# Tuning an antibody against dihydrofolate synthase / folylpolyglutamate synthase

The target, dihydrofolate synthase / folylpolyglutamate synthase from Bacilli (possibly a single domain): MDGAHNPHAIKALLATLQERFADYRKEILFTCIKTKALEDMLDLLGAMPDTELTLTHFDDSRATDENVLEEAAKSRNLSYQGWQDFLEQKLTDKKEEKQTVRIVTGSLYFLSQVRAYLMERKNENGYTKD

The starting antibody Fv: VH: DVKLVESGGGLVKLGGSLKLSCAASGFKFEYNALSWVRQTPEKRLELVATIYAVGDYTYHPDTMKGRFTISRDNAKNTLYLQMSSLKSEDTALYYCARIGLYGPQYIDYWGQGTTLTVSS VL: DVVMTQTPLSLPVSLGDPASISCRSSQSLLHSSGNNALHWYLQKPGQSPKLLIYKASNRFSGVPDKFSGSGSGTDFTLKISRVEAEDQGVYFCSQGLGYTHTFGGGTKLEIK

The site spans the target helix carrying D40 to A47, the P49 loop, a strand bearing E52, and nearby L14, Q18 and R25. Antibody residues are marked HC (heavy chain) or LC (light chain) and numbered sequentially along each chain; unmarked residues are the target's. Every structure and binding effect here is computed, not measured.

## CDR-H3 and the surrounding loops

Design 1 combines HC V54L/Y102V with LC G98D. HC Y102 lies against L42, G46, L53, R76 and L78, hydrogen bonding to D43, R76 and the helix backbone. HC V54 touches K11, L14 and A15, while LC G98 grazes D50. Predicted binding worsens sharply, with no reliable pose. Valine probably cannot replace tyrosine's reach and hydroxyl, though the other mutations may contribute.

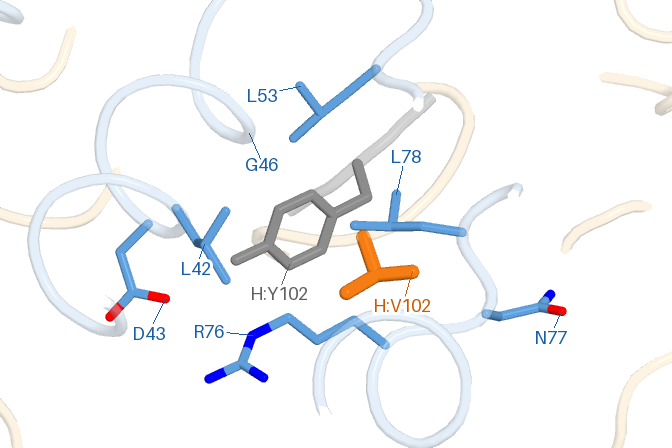
HC Y102V overlaid on the earlier pose near L42, D43 and R76, with the old side chain gray, the new one orange and target residues blue. Throughout, dashed lines are the polar contacts of just the one model drawn; the description keeps to bonds found in a majority of the models.

Design 2 tries HC L101H/Y102Q and LC Y99R. Besides HC Y102, this replaces HC L101, which rests on D43, G46 and A47, and LC Y99, which touches P49 and hydrogen bonds to the A22 backbone. My read of the prediction is a large loss in affinity. No clear pose emerges, perhaps because polar groups replace so much nonpolar surface.

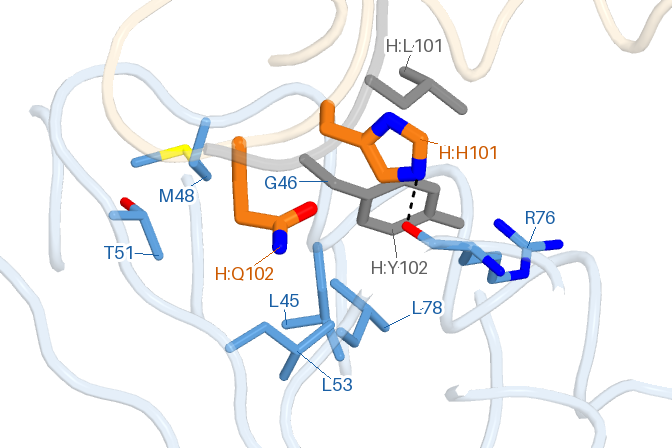
HC L101H/Y102Q near target G46, L53 and L78.

Design 3 carries HC K28Y and LC S32A/Y99F. HC K28 forms salt bridges with D40 and D43, LC S32 brushes R25 and E27, and LC Y99 reaches A22. With these mutations, the complex is expected to be much less stable. Its pose is uncertain; losing a charge and two hydroxyls may be responsible.

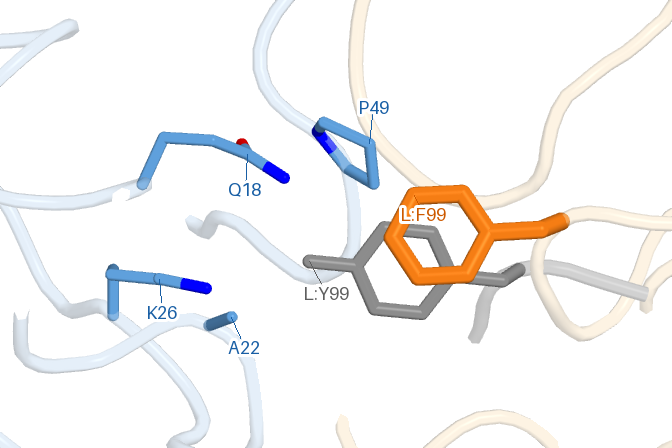
LC Y99F near target Q18, A22 and P49.

Design 4 brings HC Y31T/Y52W/Y102R and LC H31T. Alongside HC Y102, HC Y31 covers D40, D43 and L44, HC Y52 meets P49, and LC H31 touches R25 and E52. When you put these in, predicted affinity falls steeply. The placement is unresolved, but arginine at HC 102 could plausibly repel R76.

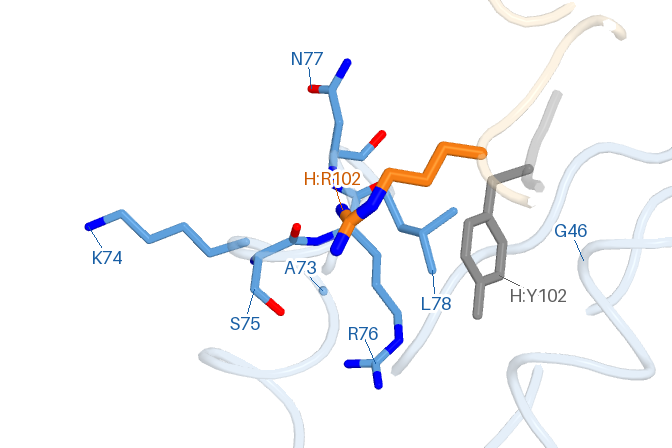
HC Y102R overlaid on the earlier pose near target G46, R76 and L78.

Design 5, HC L101M/Y102W with LC H31Y, changes the CDR-H3 pair on the helix and the histidine beside E52. Modelled binding worsens, though less severely than in the preceding designs. Again no pose is dependable. Tryptophan stays aromatic but is bulkier and lacks the hydroxyl, which may matter here.

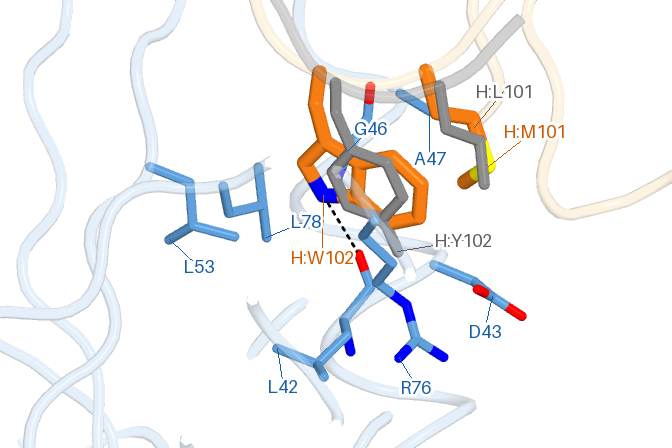
HC L101M/Y102W near target D43, G46 and R76.

## The P49 loop and the flanking helices

Design 6 makes HC Y57L/G103H and LC S33D/Y99V. HC Y57 touches Q18, HC G103 skims T51, LC S33 meets E52, and LC Y99 contacts A22 and P49. I read the prediction as probably no real difference, so the start remains the working design.

HC L57 adds P49, HC H103 packs against D50 and T51, and HC Q105 hydrogen bonds to the G46 and A47 backbone. However, LC D33 puts negative charge beside E52, LC V99 loses the A22 bond, and HC Y102 loses a bond to D43. Gains and losses may cancel.

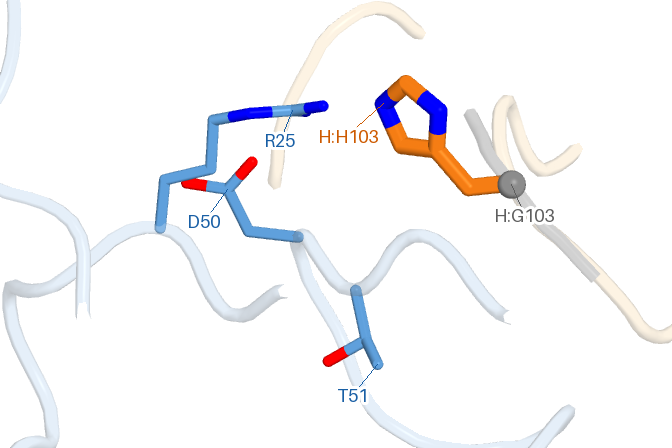
HC G103H near target D50 and T51.

Design 7, HC K28N/V54H with LC Y99N, replaces the lysine paired with D40 and D43, the valine on L14 and the tyrosine on P49. With these, the modelled complex is far less stable and has no settled pose. Lost charge pairing and nonpolar packing are both plausible causes.

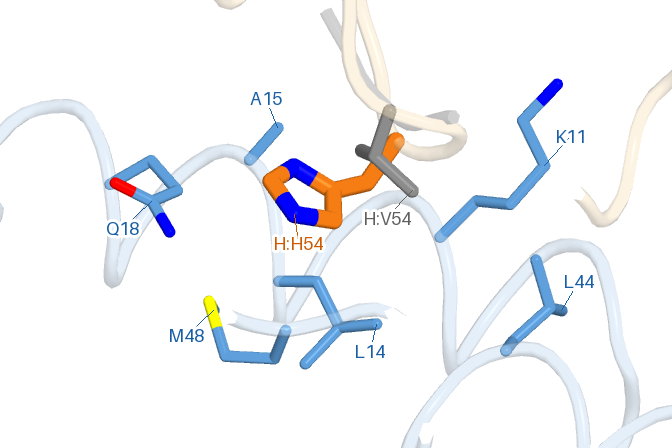
HC V54H near target K11, L14 and A15.

Design 8 uses HC K28L/Y31L/L101M and LC S32Y. The original HC residues all contact D43, while LC S32 lightly meets R25 and E27. Put these in, and computed affinity drops sharply. Without a trustworthy pose, the removed salt bridges are only a suspect.

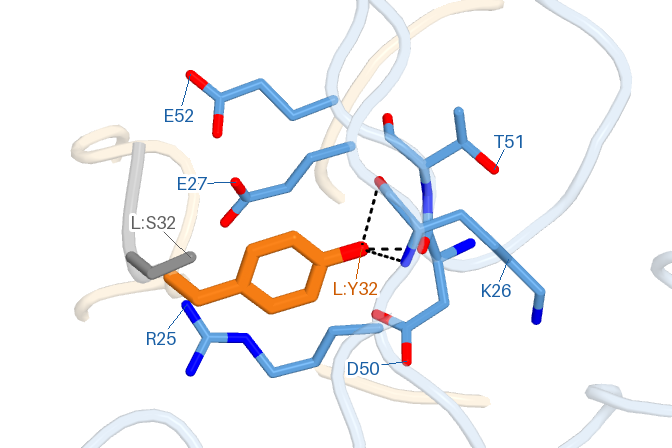
LC S32Y near target R25, E27 and E52.

Design 9, HC V54Y/Y102I with LC Y99S, alters the contacts with L14, the L42 and R76 pocket, and P49. Predicted binding worsens greatly, leaving no credible pose. Removing both tyrosines likely sacrifices packing and hydrogen bonds together.

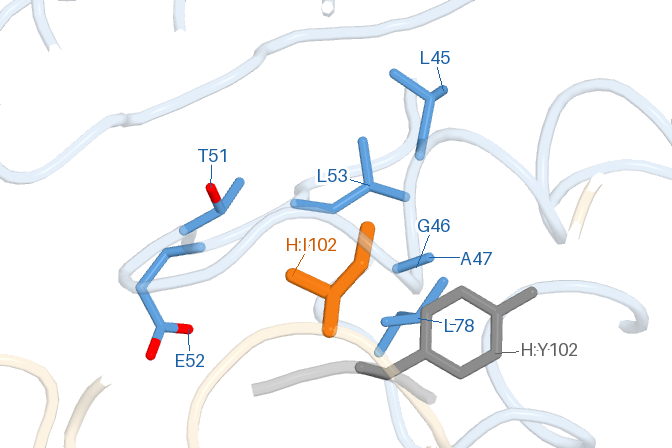
HC Y102I near target G46, L53 and L78.

## Around L14 and the E52 strand

Design 10 introduces HC Y31L/G55I and LC L97R. HC Y31 covers D40, D43 and L44; the other two have no lasting target contact. My read of the model is a probable gain in affinity, and this becomes the working design.

HC I55 now packs against L14, Q18 and P49, HC L31 keeps D43 and L44, and LC R97 makes no stable contact. Filling a largely nonpolar patch with isoleucine is the likeliest explanation, although it is not tested alone.

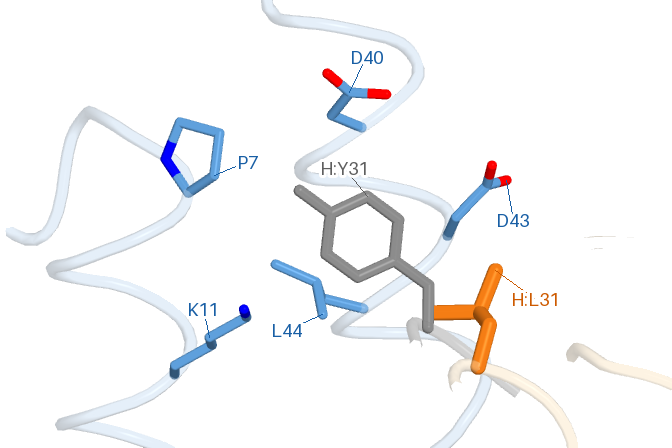
HC Y31L near target D40, D43 and L44.

Design 11 adds HC G103H and LC H31R/S32T/H101T. In the working design, HC G103 grazes T51, LC H31 hydrogen bonds to R25, LC S32 bonds to R25 and E27, and LC H101 sits clear. With these, the complex is predicted to be more stable, and all four carry forward.

LC R31 forms a salt bridge with E52, LC T32 retains both bonding partners, and HC H103 packs against D50 and T51. LC T101 still sits clear. The additions apparently outweigh LC R31's proximity to positive R25 and lost hydrogen bonds from HC Y102 to D43 and LC Y99 to Q18.

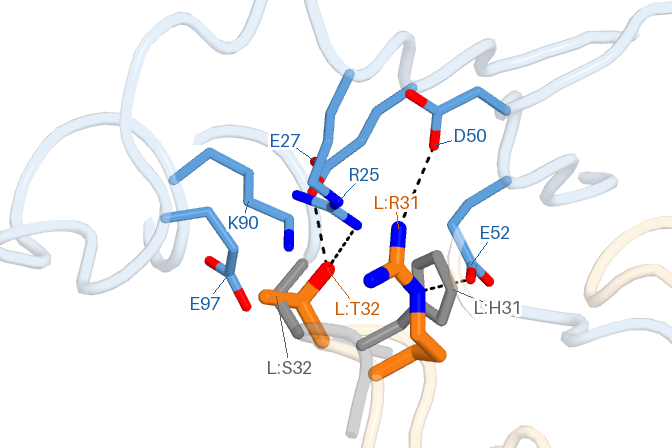
LC H31R/S32T near target R25, E27 and E52.

Design 12 tries HC V54A/Y102A and LC R31N/S33D. HC V54 now touches L14 and A47, HC Y102 fills its pocket, and both LC residues bond to E52. When these go in, expected affinity plunges, with no reliable pose. The alanines probably leave gaps, while E52 trades a positive partner for a negative neighbor.

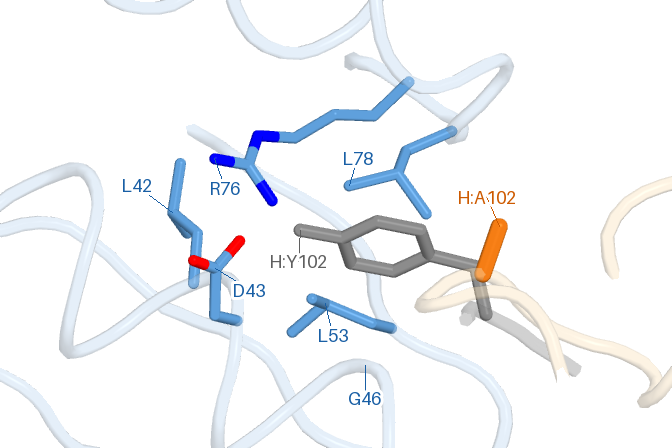
HC Y102A near target L42, L53 and R76.

Design 13 carries HC I55P/Y102W and LC S33L/Y99N. HC I55 spans L14, Q18, M48 and P49, HC Y102 bonds to R76, LC S33 bonds to E52, and LC Y99 contacts A22, P49 and D50. Computed binding worsens markedly. No pose is convincing; proline may distort CDR-H2 as three hydroxyls disappear elsewhere.

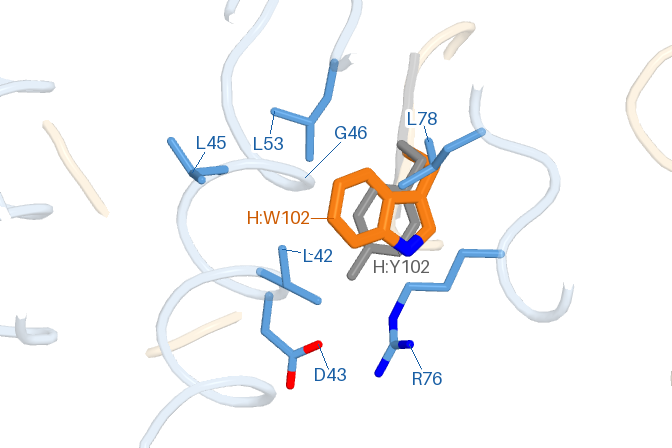
HC Y102W near target L42, R76 and L78.

## CDR-H3 and the light-chain edge

Design 14, HC I55K/L101N/Y102I with LC T32S, replaces the residues packed on L14, A47 and L53, plus the threonine bonded to R25 and E27. I read the prediction as a major loss in affinity. The pose is unresolved, but lysine and asparagine seem poor matches for nonpolar patches.

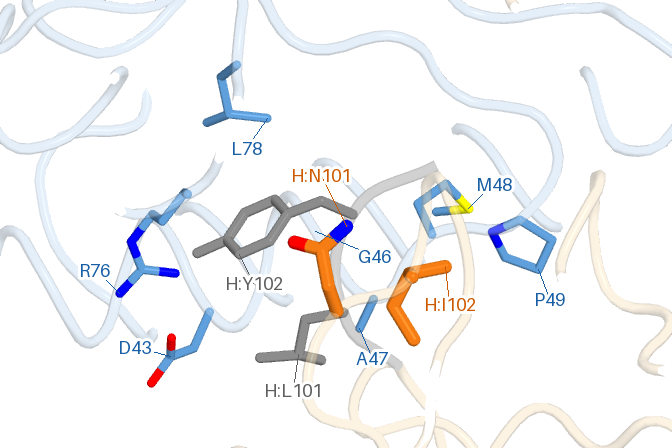
HC L101N/Y102I near target G46, A47 and L78.

Design 15 combines HC L101M and LC T32E/G98Y. HC L101 rests on D43, G46 and A47, LC T32 bonds to R25 and E27, and LC G98 brushes D50. With these, the modelled complex is much less stable.

HC M101 keeps leucine's contacts, and LC Y98 packs against D50 and target K98. LC E32 pairs with R25 but approaches negative E27 and E96. That repulsion, plus packing lost at HC L31, HC Y57 and LC Y99, may explain the decline.

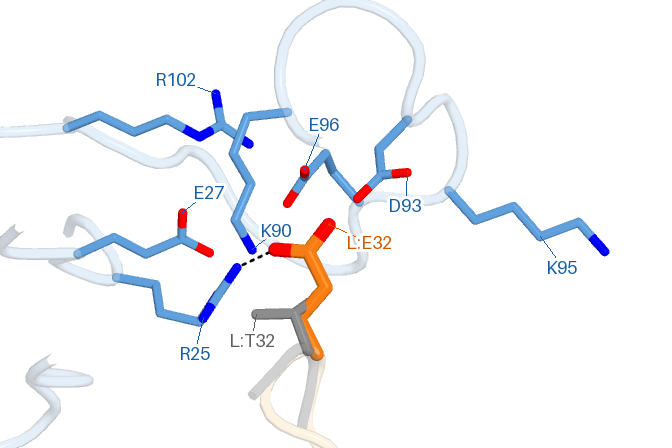
LC T32E near target R25, E27 and E96.

Design 16, HC L101H/Y102R with LC R31H, changes the pair on the G46 helix and the arginine bridging to E52. Put these in, and predicted affinity falls heavily, with no firm pose. Disrupted helix packing and the missing salt bridge could both contribute.

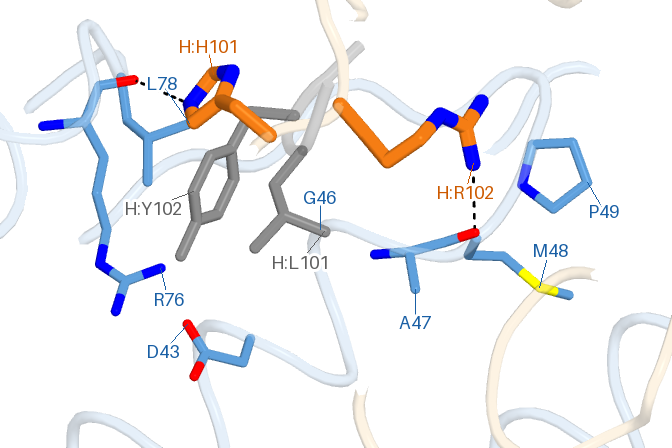
HC L101H/Y102R near target G46, R76 and L78.

Design 17 makes HC Q105F/Y106R and LC F60Y, at positions without persistent target contacts. Predicted binding improves, and the mutations are kept. None of the new side chains steadily touches the target either. Elsewhere, LC K55 hydrogen bonds to the N77 backbone and LC Y99 to Q18, while other contacts fade and LC R97 nears positive R25. The contacts do not clearly explain the gain; the loops may settle differently.

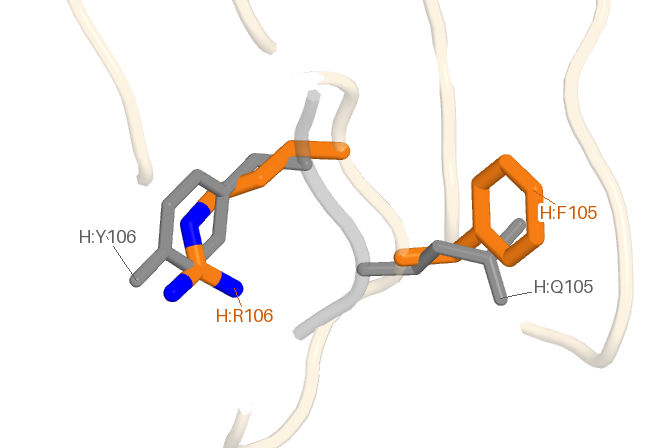
HC Q105F/Y106R, with no target residue close enough to draw.

## What the target favors

Design 17 is the best overall, predicted to bind far better than the start and with a confidently modelled interface. It carries HC Y31L/G55I/G103H/Q105F/Y106R and LC H31R/S32T/F60Y/L97R/H101T.

Its sequence: VH: DVKLVESGGGLVKLGGSLKLSCAASGFKFELNALSWVRQTPEKRLELVATIYAVIDYTYHPDTMKGRFTISRDNAKNTLYLQMSSLKSEDTALYYCARIGLYHPFRIDYWGQGTTLTVSS VL: DVVMTQTPLSLPVSLGDPASISCRSSQSLLRTSGNNALHWYLQKPGQSPKLLIYKASNRYSGVPDKFSGSGSGTDFTLKISRVEAEDQGVYFCSQGRGYTTTFGGGTKLEIK

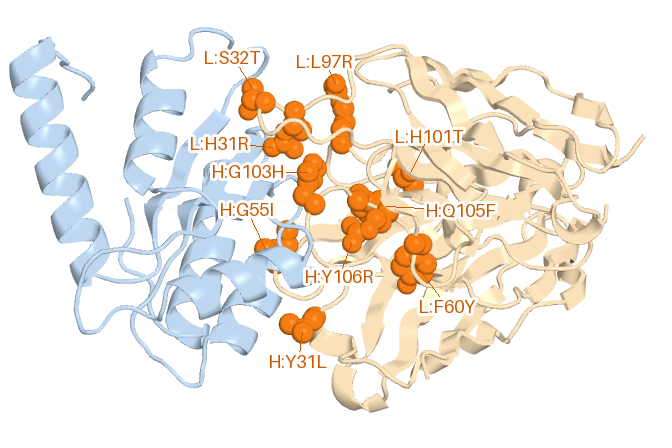
The final complex, with the target pale blue, the antibody pale orange and mutated side chains as orange spheres.

Mutations always came in groups, so individual preferences remain inferences. The predictions favor tyrosine at HC 102, packing among L42, L53 and L78 while hydrogen bonding to R76 and the L42 backbone; every design replacing it fares worse. They favor nonpolar side chains at HC V54, I55 and L101, covering L14, P49 and the G46 and A47 surface, with HC H103 against D50 and T51.

Around that core, they favor positive partners for acidic residues: HC K28 for D43, and LC R31 for D50 and E52. Small hydroxyl residues suit LC 32 and 33, and tyrosine suits LC 99, although a design with valine there holds level. They argue against removing the HC 28 charge, making the nonpolar contacts polar, or placing acidic side chains beside E27 and E52.